User: The target is a DUF4258 domain-containing protein from Thermodesulfobacteriota.

Target sequence: MGFTEVKARILNCLRSGEYDHEARGKIEVKNLLACGQVTEEDVIRLVSRTNGGQYVVSPHHADQTVMVHVFRPIHHGVTWYIKFYFIEPGAVFISVHL

Starting nanobody, numbered sequentially: QVQLQESGGGLVQAGGSLRLSCAASGTTLRVDTMGWYRQAPGKEREFVATILRSGYPVYADSVKGRFTISRDNAKNTVYLQMNSLKPEDTAVYYCAVDLWDDDRPDEPNYYWGQGTQVTVSS

In silico complex, binder last:
Amino acid sequence: MGFTEVKARILNCLRSGEYDHEARGKIEVKNLLACGQVTEEDVIRLVSRTNGGQYVVSPHHADQTVMVHVFRPIHHGVTWYIKFYFIEPGAVFISVHL
Amino acid sequence: QVQLQESGGGLVQAGGSLRLSCAASGTTLRVDTMGWYRQAPGKEREFVATILRSGYPVYADSVKGRFTISRDNAKNTVYLQMNSLKPEDTAVYYCAVDLWDDDRPDEPNYYWGQGTQVTVSS
Repeated sequence: MGFTEVKARILNCLRSGEYDHEARGKIEVKNLLACGQVTEEDVIRLVSRTNGGQYVVSPHHADQTVMVHVFRPIHHGVTWYIKFYFIEPGAVFISVHL
Repeated sequence: QVQLQESGGGLVQAGGSLRLSCAASGTTLRVDTMGWYRQAPGKEREFVATILRSGYPVYADSVKGRFTISRDNAKNTVYLQMNSLKPEDTAVYYCAVDLWDDDRPDEPNYYWGQGTQVTVSS
């Protein structure tokens, strides 16, 4: 699955509400979407402006059959960090922060 | 045509305060992220603060704790409250906005104001 397909898929998950969040320690600092500091619309806009040069993918540390996707869009001179993976039928966000 | 109207600049003594305002008009597009940048003579334009449409603020390290960004979505206006001003804050301050077009969501659509001078004397 290439960048364009990953981007389209995560946008669909966001628009349909088919996503969840990893339950990890400092969720307020690591995942601003989960704690309500930013909205779905904010994340959709950040993802929409991400290009292929701002994307990396790697195996999940706990399950190498799961690919973890990282978007690093630059928005008004500020770099964001958005990290997620797919689990049917949706996605799980690990990170949404600066 | 999109217009950005900045106001609130001026001359102030060190330790003083100023409040900048910037109103966006002349568009039916959604005014998304708004922000402030500054440029001192002979220097590159630098990021000061930005605010997402949701109200989530981001600050440059040099202004954290002294400056507060806010917005009024009903008026398409962004504000910068600048407290504890230092001579190093002397610059032209520029408003910037991102106009969101649902038909071209991946295309940047940034507009810049003409700038307002802030001068902080010792």

Model: All structures and binding changes here are a computational model's predictions, not observations.

User: Binder Tyr56 in CDR2 rests against target Leu32, Gln37, Val38 and Trp80, and Pro105 in CDR3 makes a backbone hydrogen bond to target Arg49. Is p.Tyr56Trp with p.Pro105Ala affinity-enhancing, affinity-reducing or affinity-neutral?

Model: Strongly affinity-reducing, by prediction. No reliable bound arrangement emerges. Tryptophan may be too bulky and alanine may loosen CDR3, but their effects cannot be separated here.

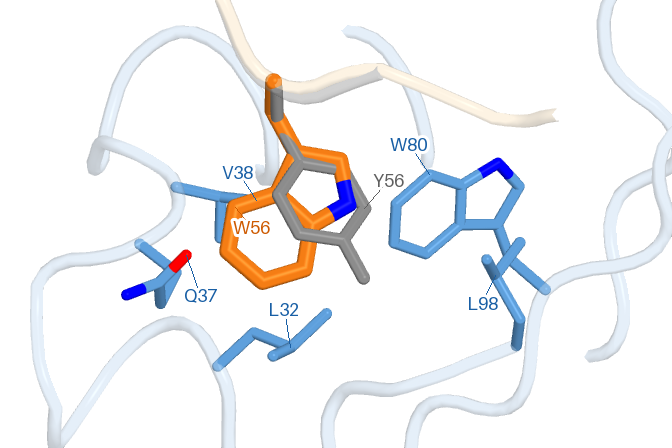
Binder p.Tyr56Trp overlaid on the earlier pose, with the old side chain gray, the new one orange and target Leu32, Gln37, Val38, Trp80 and Leu98 blue. Each close-up shows one of several predicted models, with close polar atoms joined by dashes; only those that persist from model to model count as bonds in the text.

User: Is p.Tyr56Lys with p.Leu99Phe worth synthesizing for tighter binding? The tyrosine occupies that same patch, while binder Leu99 in CDR3 only grazes target Arg49.

Model: No, it is predicted to bind far worse. The model cannot place it with confidence. A charged lysine plausibly suits this largely nonpolar patch poorly, though Phe99 could contribute.

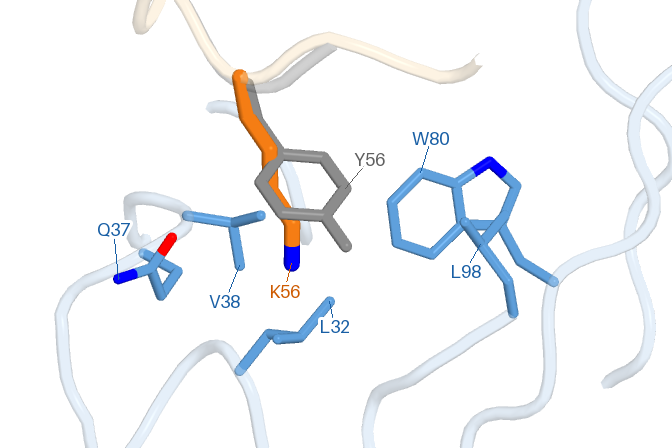
Binder p.Tyr56Lys overlaid on the earlier pose, near target Leu32, Val38 and Trp80.

User: Binder Thr50 in CDR2 just brushes target His76 and Val78. Does p.Thr50His, together with p.Tyr56Phe at the Trp80 patch, make the association less stable?

Model: No, the modelled association becomes more stable, making this the best design so far. Binder His50 fits against target His75, His76 and Val78, while Phe56 keeps the tyrosine's contacts and adds target Leu98. Binder Tyr37 loses its packing and a hydrogen bond with target His76. Fuller packing probably outweighs that loss, though neither substitution can take sole credit.

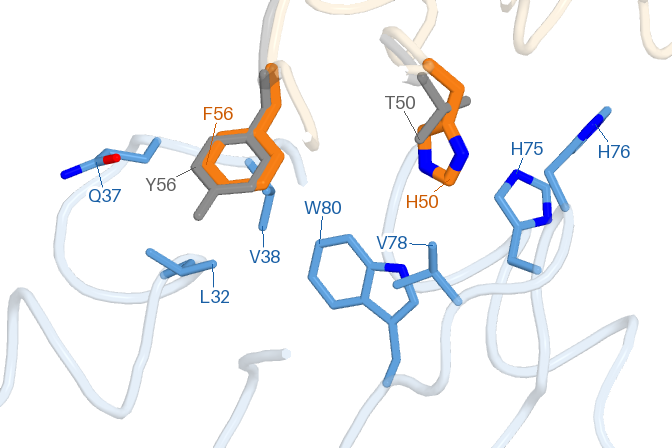
Binder p.Tyr56Phe and p.Thr50His, with target Leu32, His75, His76, Val78 and Trp80.

User: What happens to binding with p.Ser54Asn and p.Phe56Leu? In the binder's CDR2, Ser54 hydrogen-bonds to target Asp42, and Phe56 covers the patch around target Trp80.

Model: Predicted binding deteriorates sharply, and the docking becomes uncertain. Leucine lacks the ring's flat face, and the longer asparagine may not fit beside target Asp42; either could be responsible.

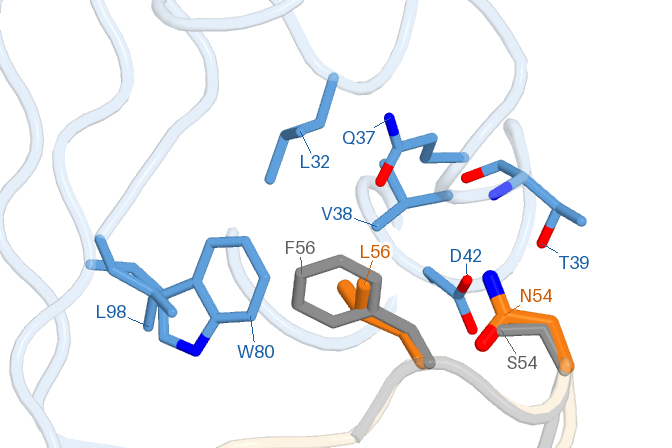
Binder p.Phe56Leu and p.Ser54Asn overlaid on the earlier pose, near target Leu32, Asp42 and Trp80.

User: In the binder's CDR3, Asp106 skims target Lys7, Ser48 and Arg49, and Asn109 skims Arg49. Can p.Asp106Asn with p.Asn109Asp out-bind the best design so far?

Model: No, it falls short in the prediction. Binder Asn106 stays faintly in touch with target Lys7 and Ser48, and Asp109 has no lasting contact. Such marginal contacts explain little.

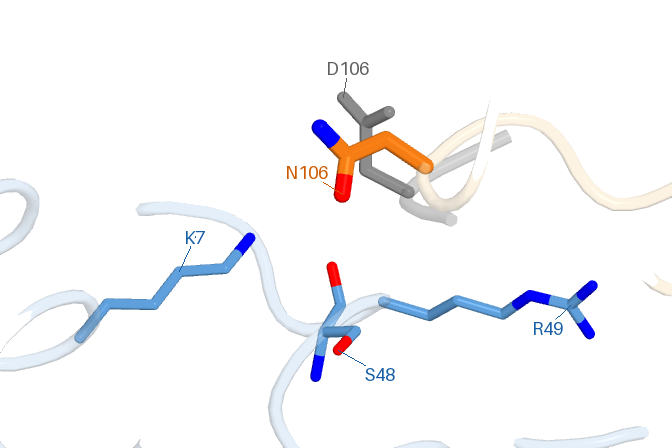
Binder p.Asp106Asn beside target Lys7, Ser48 and Arg49.

User: State whether p.Pro105Ile is favourable or unfavourable. The binder's proline provides that backbone hydrogen bond to target Arg49.

Model: Unfavourable, as computed. The bond disappears, and binder Ile105 only brushes target Ser48 and Arg49. Proline restricts the backbone, so it may hold the loop in a useful shape.

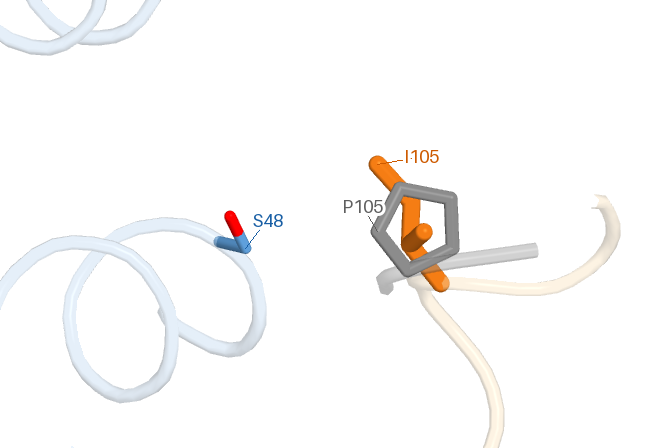
Binder p.Pro105Ile beside target Ser48.

User: How would you categorise p.Pro105Ala alone, replacing the same Arg49-bonded proline?

Model: It is predicted to be strongly affinity-reducing. Binder Ala105 keeps the backbone bond, although Phe56 loses touch with target Leu98. The contacts hardly account for so large a drop, but lost loop rigidity would fit both the alanine and isoleucine results.

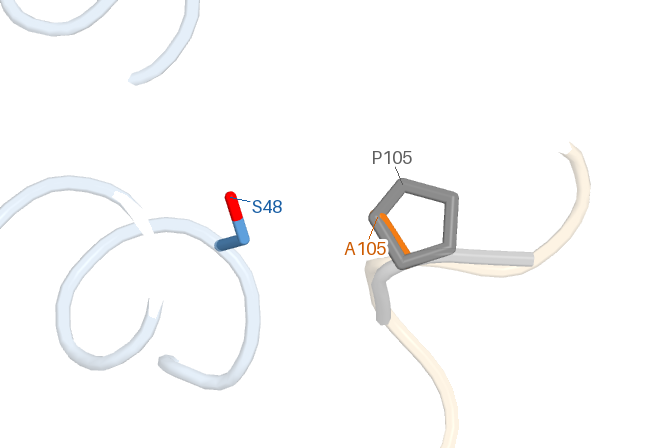
Binder p.Pro105Ala next to target Ser48.

User: Binder Arg30 in CDR1 forms a salt bridge with target Glu41 and lies against target Arg45, which is also positive. Is p.Arg30Gln worth making?

Model: Yes, likely worth it: predicted binding improves, and this becomes the best design so far. Binder Gln30 gives up the salt bridge and hydrogen-bonds to target Arg45. Replacing charge repulsion with a neutral hydrogen-bond acceptor apparently more than repays the loss.

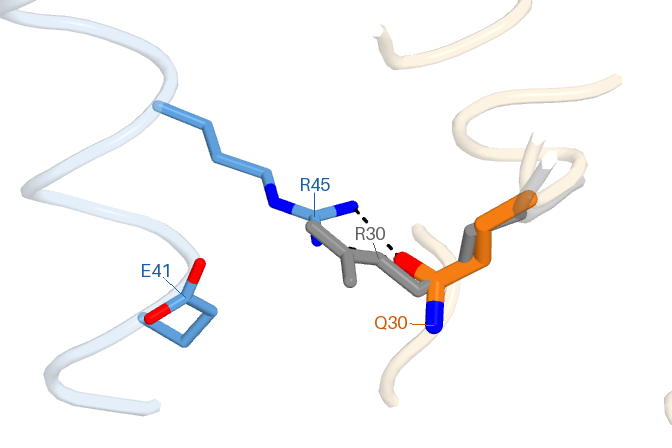
Binder p.Arg30Gln with target Glu41 and Arg45.

User: Do p.Asp106Trp and p.Tyr110Val destabilise the association? Binder Asp106 lightly touches target Lys7, Ser48 and Arg49, and Tyr110, also in CDR3, leans on target His76.

Model: No, the computed association is more stable, so both carry forward in the best design so far. Binder Trp106 grazes target Ser48 and Arg49, and Val110 grazes His76. Binder Asp98 gains a hydrogen bond to that histidine, while His50 stops packing against it. The smaller valine may leave room for the bond, but its effect is not isolated.

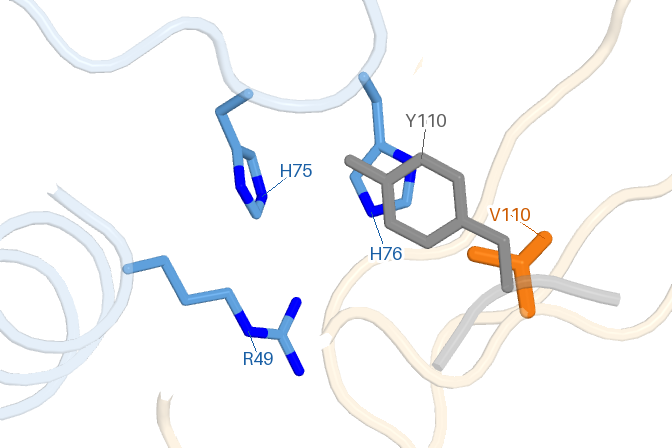
Binder p.Tyr110Val near target Arg49, His75 and His76.

User: Binder Thr33 in CDR1 hydrogen-bonds to target His75 and nestles against His75 and His76. Binder Glu107 in CDR3 makes a backbone hydrogen bond to target Arg49. What happens with p.Thr33Tyr and p.Glu107Lys?

Model: Binding is expected to deteriorate greatly. Binder Tyr33 touches both histidines but lacks the hydrogen bond. Lys107 keeps its backbone bond while bringing positive charge near target Arg49. Either the missing bond or repulsion could explain the drop.

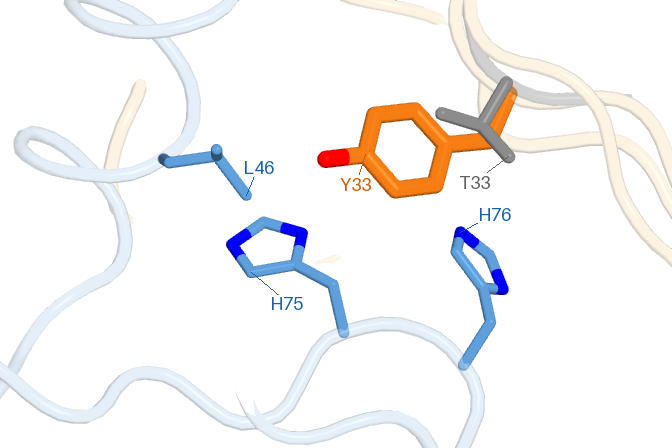
Binder p.Thr33Tyr with target Leu46, His75 and His76.

User: Can p.Leu52Val with p.Phe56Trp out-bind the best design so far? Binder Leu52 in CDR2 contacts target Asp42 and Trp80, and Phe56 fills the adjoining patch.

Model: No, it falls far short in the model, with no trustworthy placement. Valine may leave a gap while tryptophan crowds the patch. Both Trp56 variants fare badly, though each carries another substitution.

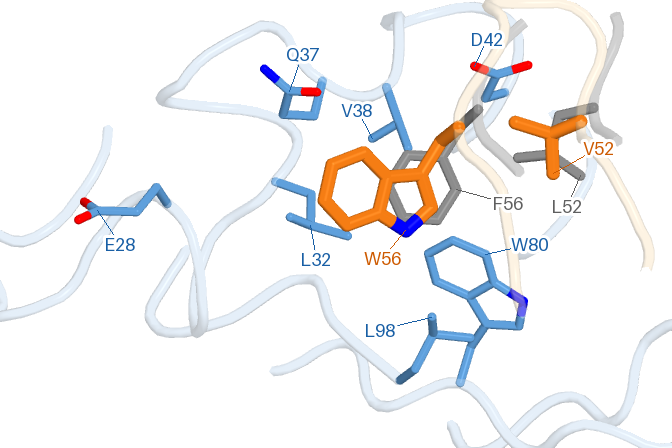
Binder p.Phe56Trp and p.Leu52Val among target Leu32, Val38, Asp42 and Trp80.

User: Is p.Pro105Ile with p.Asn109Asp favourable or unfavourable? Binder Pro105 bonds through its backbone to target Arg49, which Asn109 scarcely reaches.

Model: Very unfavourable, by prediction. Binder Ile105 keeps the bond here and lies against target Ser48 and Arg49, while Asp109 makes no stable contact. Binder Val110 settles against target His76, and Asp32 gains a salt bridge to target Arg49 but loses packing with Arg45. The added contacts do not explain the decline; losing the proline's rigidity might.

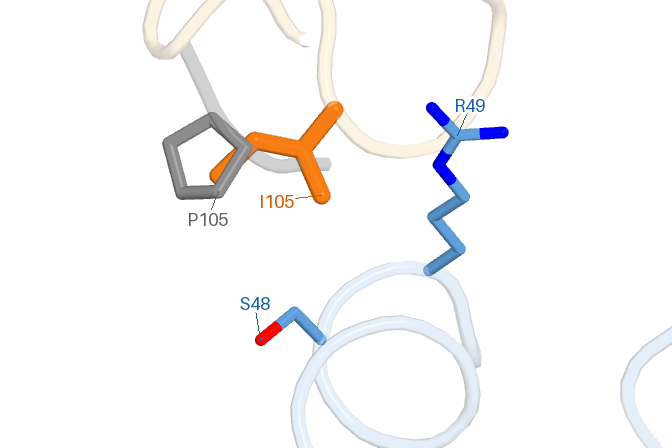
Binder p.Pro105Ile with target Ser48 and Arg49.

User: Binder Gln30 hydrogen-bonds to target Arg45. Binder Asp98 in CDR3 forms a salt bridge with target Arg49 and both touches and hydrogen-bonds to His76. Which category fits p.Gln30Glu with p.Asp98Ile?

Model: Strongly affinity-reducing in the prediction, which yields no dependable complex. Isoleucine can form neither of the aspartate's polar bonds, making it the likelier cause. Binder Glu30 might also be repelled by target Glu41.

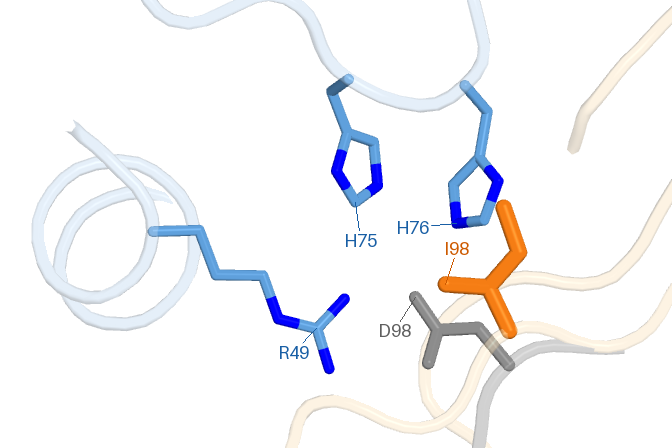
Binder p.Asp98Ile overlaid on the earlier pose, near target Arg49, His75 and His76.

User: Binder Asp32 in CDR1 sits against target Arg45 and forms a salt bridge with it. Would p.Asp32Tyr be worth synthesizing?

Model: No, predicted binding is much worse, and the model finds no convincing fit. As the only substitution, it suggests that target Arg45 needs a compact, negative partner here, which a bulky neutral ring cannot supply.

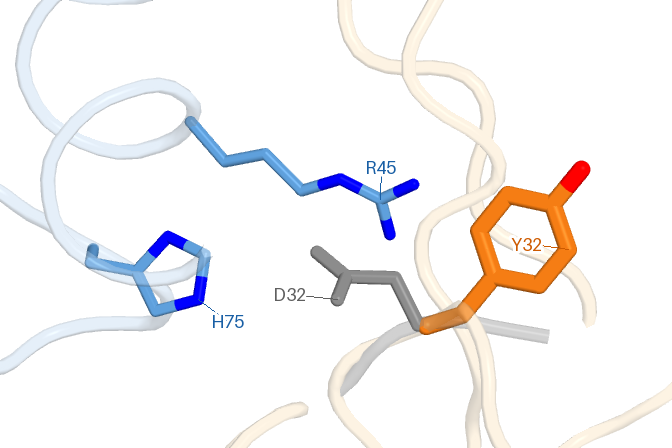
Binder p.Asp32Tyr overlaid on the earlier pose, beside target Arg45 and His75.

User: Does p.Thr33Pro with p.Pro108Glu make the complex less stable? Binder Thr33 hydrogen-bonds to target His75 and touches His76, while Pro108 in CDR3 grazes target Arg49.

Model: Yes, far less stable as modelled, with the binder's position unresolved. Proline removes the threonine's hydroxyl and may distort CDR1, while Glu108 may loosen CDR3. Their shares are unknown.

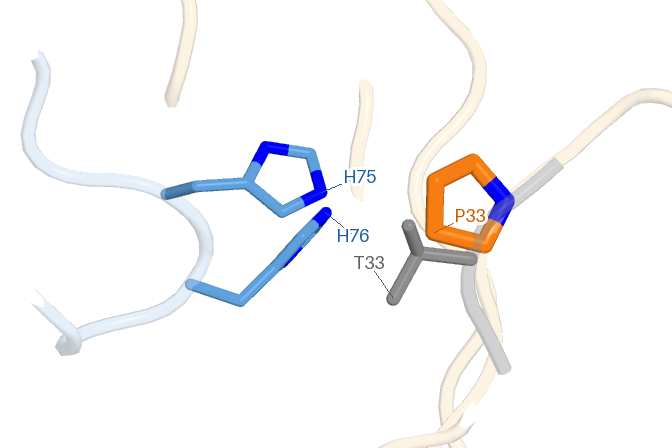
Binder p.Thr33Pro overlaid on the earlier pose, beside target His75 and His76.

User: What happens when the binder carries p.His50Val and p.Asn109Asp? Its His50 rests against target His75 and Val78, and its Asn109 skims target Arg49.

Model: Predicted binding deteriorates markedly. Binder Val50 contacts target His76 instead, Asp109 has no steady partner, and Phe56 loses target Leu98. Binder Asp32 again trades packing with target Arg45 for a salt bridge to Arg49, while binder Pro105 and Trp106 settle against target Ser48 and Arg49, respectively. Valine may underfill the site, but Asp109 is also suspect, since every variant carrying it fares worse.

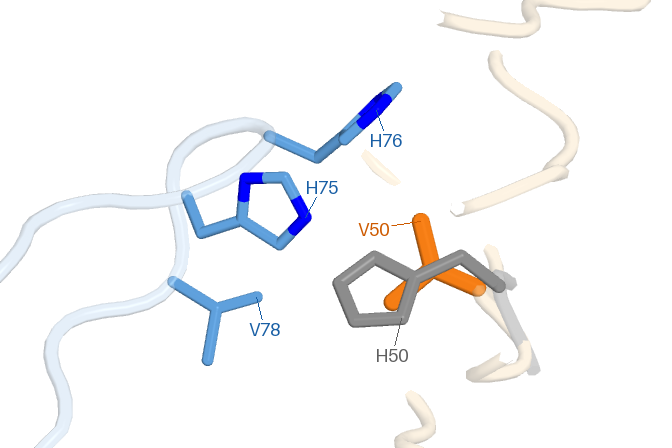
Binder p.His50Val with target His75, His76 and Val78.

User: Binder Asp32 pairs with target Arg45, and binder Val58 in CDR2 touches target Val78 and Leu98. Can p.Asp32Arg with p.Val58Pro beat the best design so far?

Model: No, it is computed to fall far behind, without a credible binding mode. Arginine would turn attraction to target Arg45 into repulsion, consistent with the tyrosine result at this position. Proline may also disturb the binder's backbone.

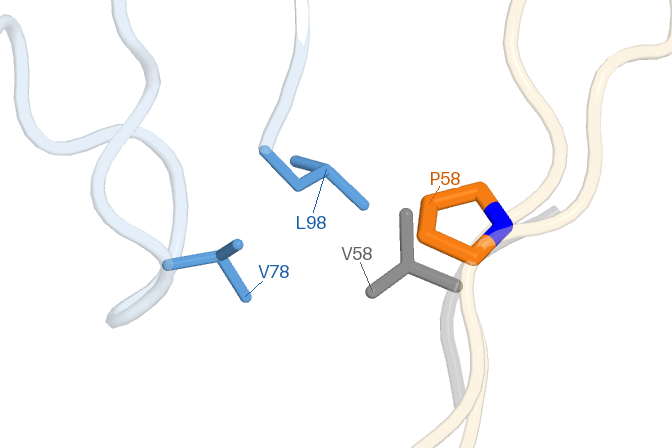
Binder p.Val58Pro overlaid on the earlier pose, near target Val78 and Leu98.

User: Binder Phe56 contacts target Leu32, Gln37, Val38, Trp80 and Leu98. Is p.Phe56Val favourable or unfavourable?

Model: Unfavourable, according to the model. Binder Val56 reaches only target Val38. It is nonpolar, but probably too small to span the patch as the ring does.

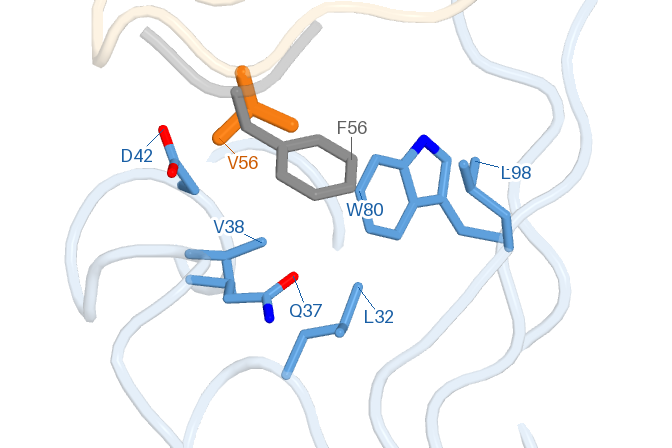
Binder p.Phe56Val amid target Leu32, Gln37, Val38, Trp80 and Leu98.

User: Which design is best overall?

Model: The one carrying p.Arg30Gln, p.Thr50His, p.Tyr56Phe, p.Asp106Trp and p.Tyr110Val. It is predicted to bind far better than the starting nanobody, with a confidently modelled interface.

Its sequence is: QVQLQESGGGLVQAGGSLRLSCAASGTTLQVDTMGWYRQAPGKEREFVAHILRSGFPVYADSVKGRFTISRDNAKNTVYLQMNSLKPEDTAVYYCAVDLWDDDRPWEPNVYWGQGTQVTVSS

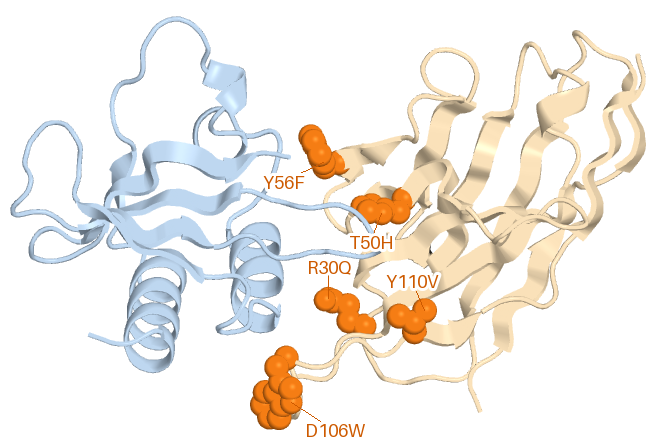
The whole final complex, with the target pale blue, the binder pale orange and side chains that differ from the start as orange spheres.

User: What does this target want from a binder?

Model: The predictions favour a phenylalanine-sized ring at binder position 56, covering the largely nonpolar patch around target Trp80, flanked by Leu52 and Val58, with Ser54 bonding to target Asp42.

For target Arg45 and Arg49, they favour acidic or neutral polar partners: binder Gln30, Asp32 and Asp98, with Trp100 lying across both arginines and Pro105 probably shaping CDR3. Around target His75, His76 and Val78, they favour binder Thr33's hydrogen bond and His50's packing, supported by framework Tyr37 and Phe47. Binder Trp106 and Val110 help as a pair but make little direct contact.

The clearest things to avoid, resting on single substitutions, are positive charge at binder position 30, replacing Asp32 or Pro105, and shrinking Phe56. Evidence from paired substitutions is less certain, but also argues against lysine or tryptophan at binder position 56, aspartate at 109, and losing the polar side chains at 33 and 98.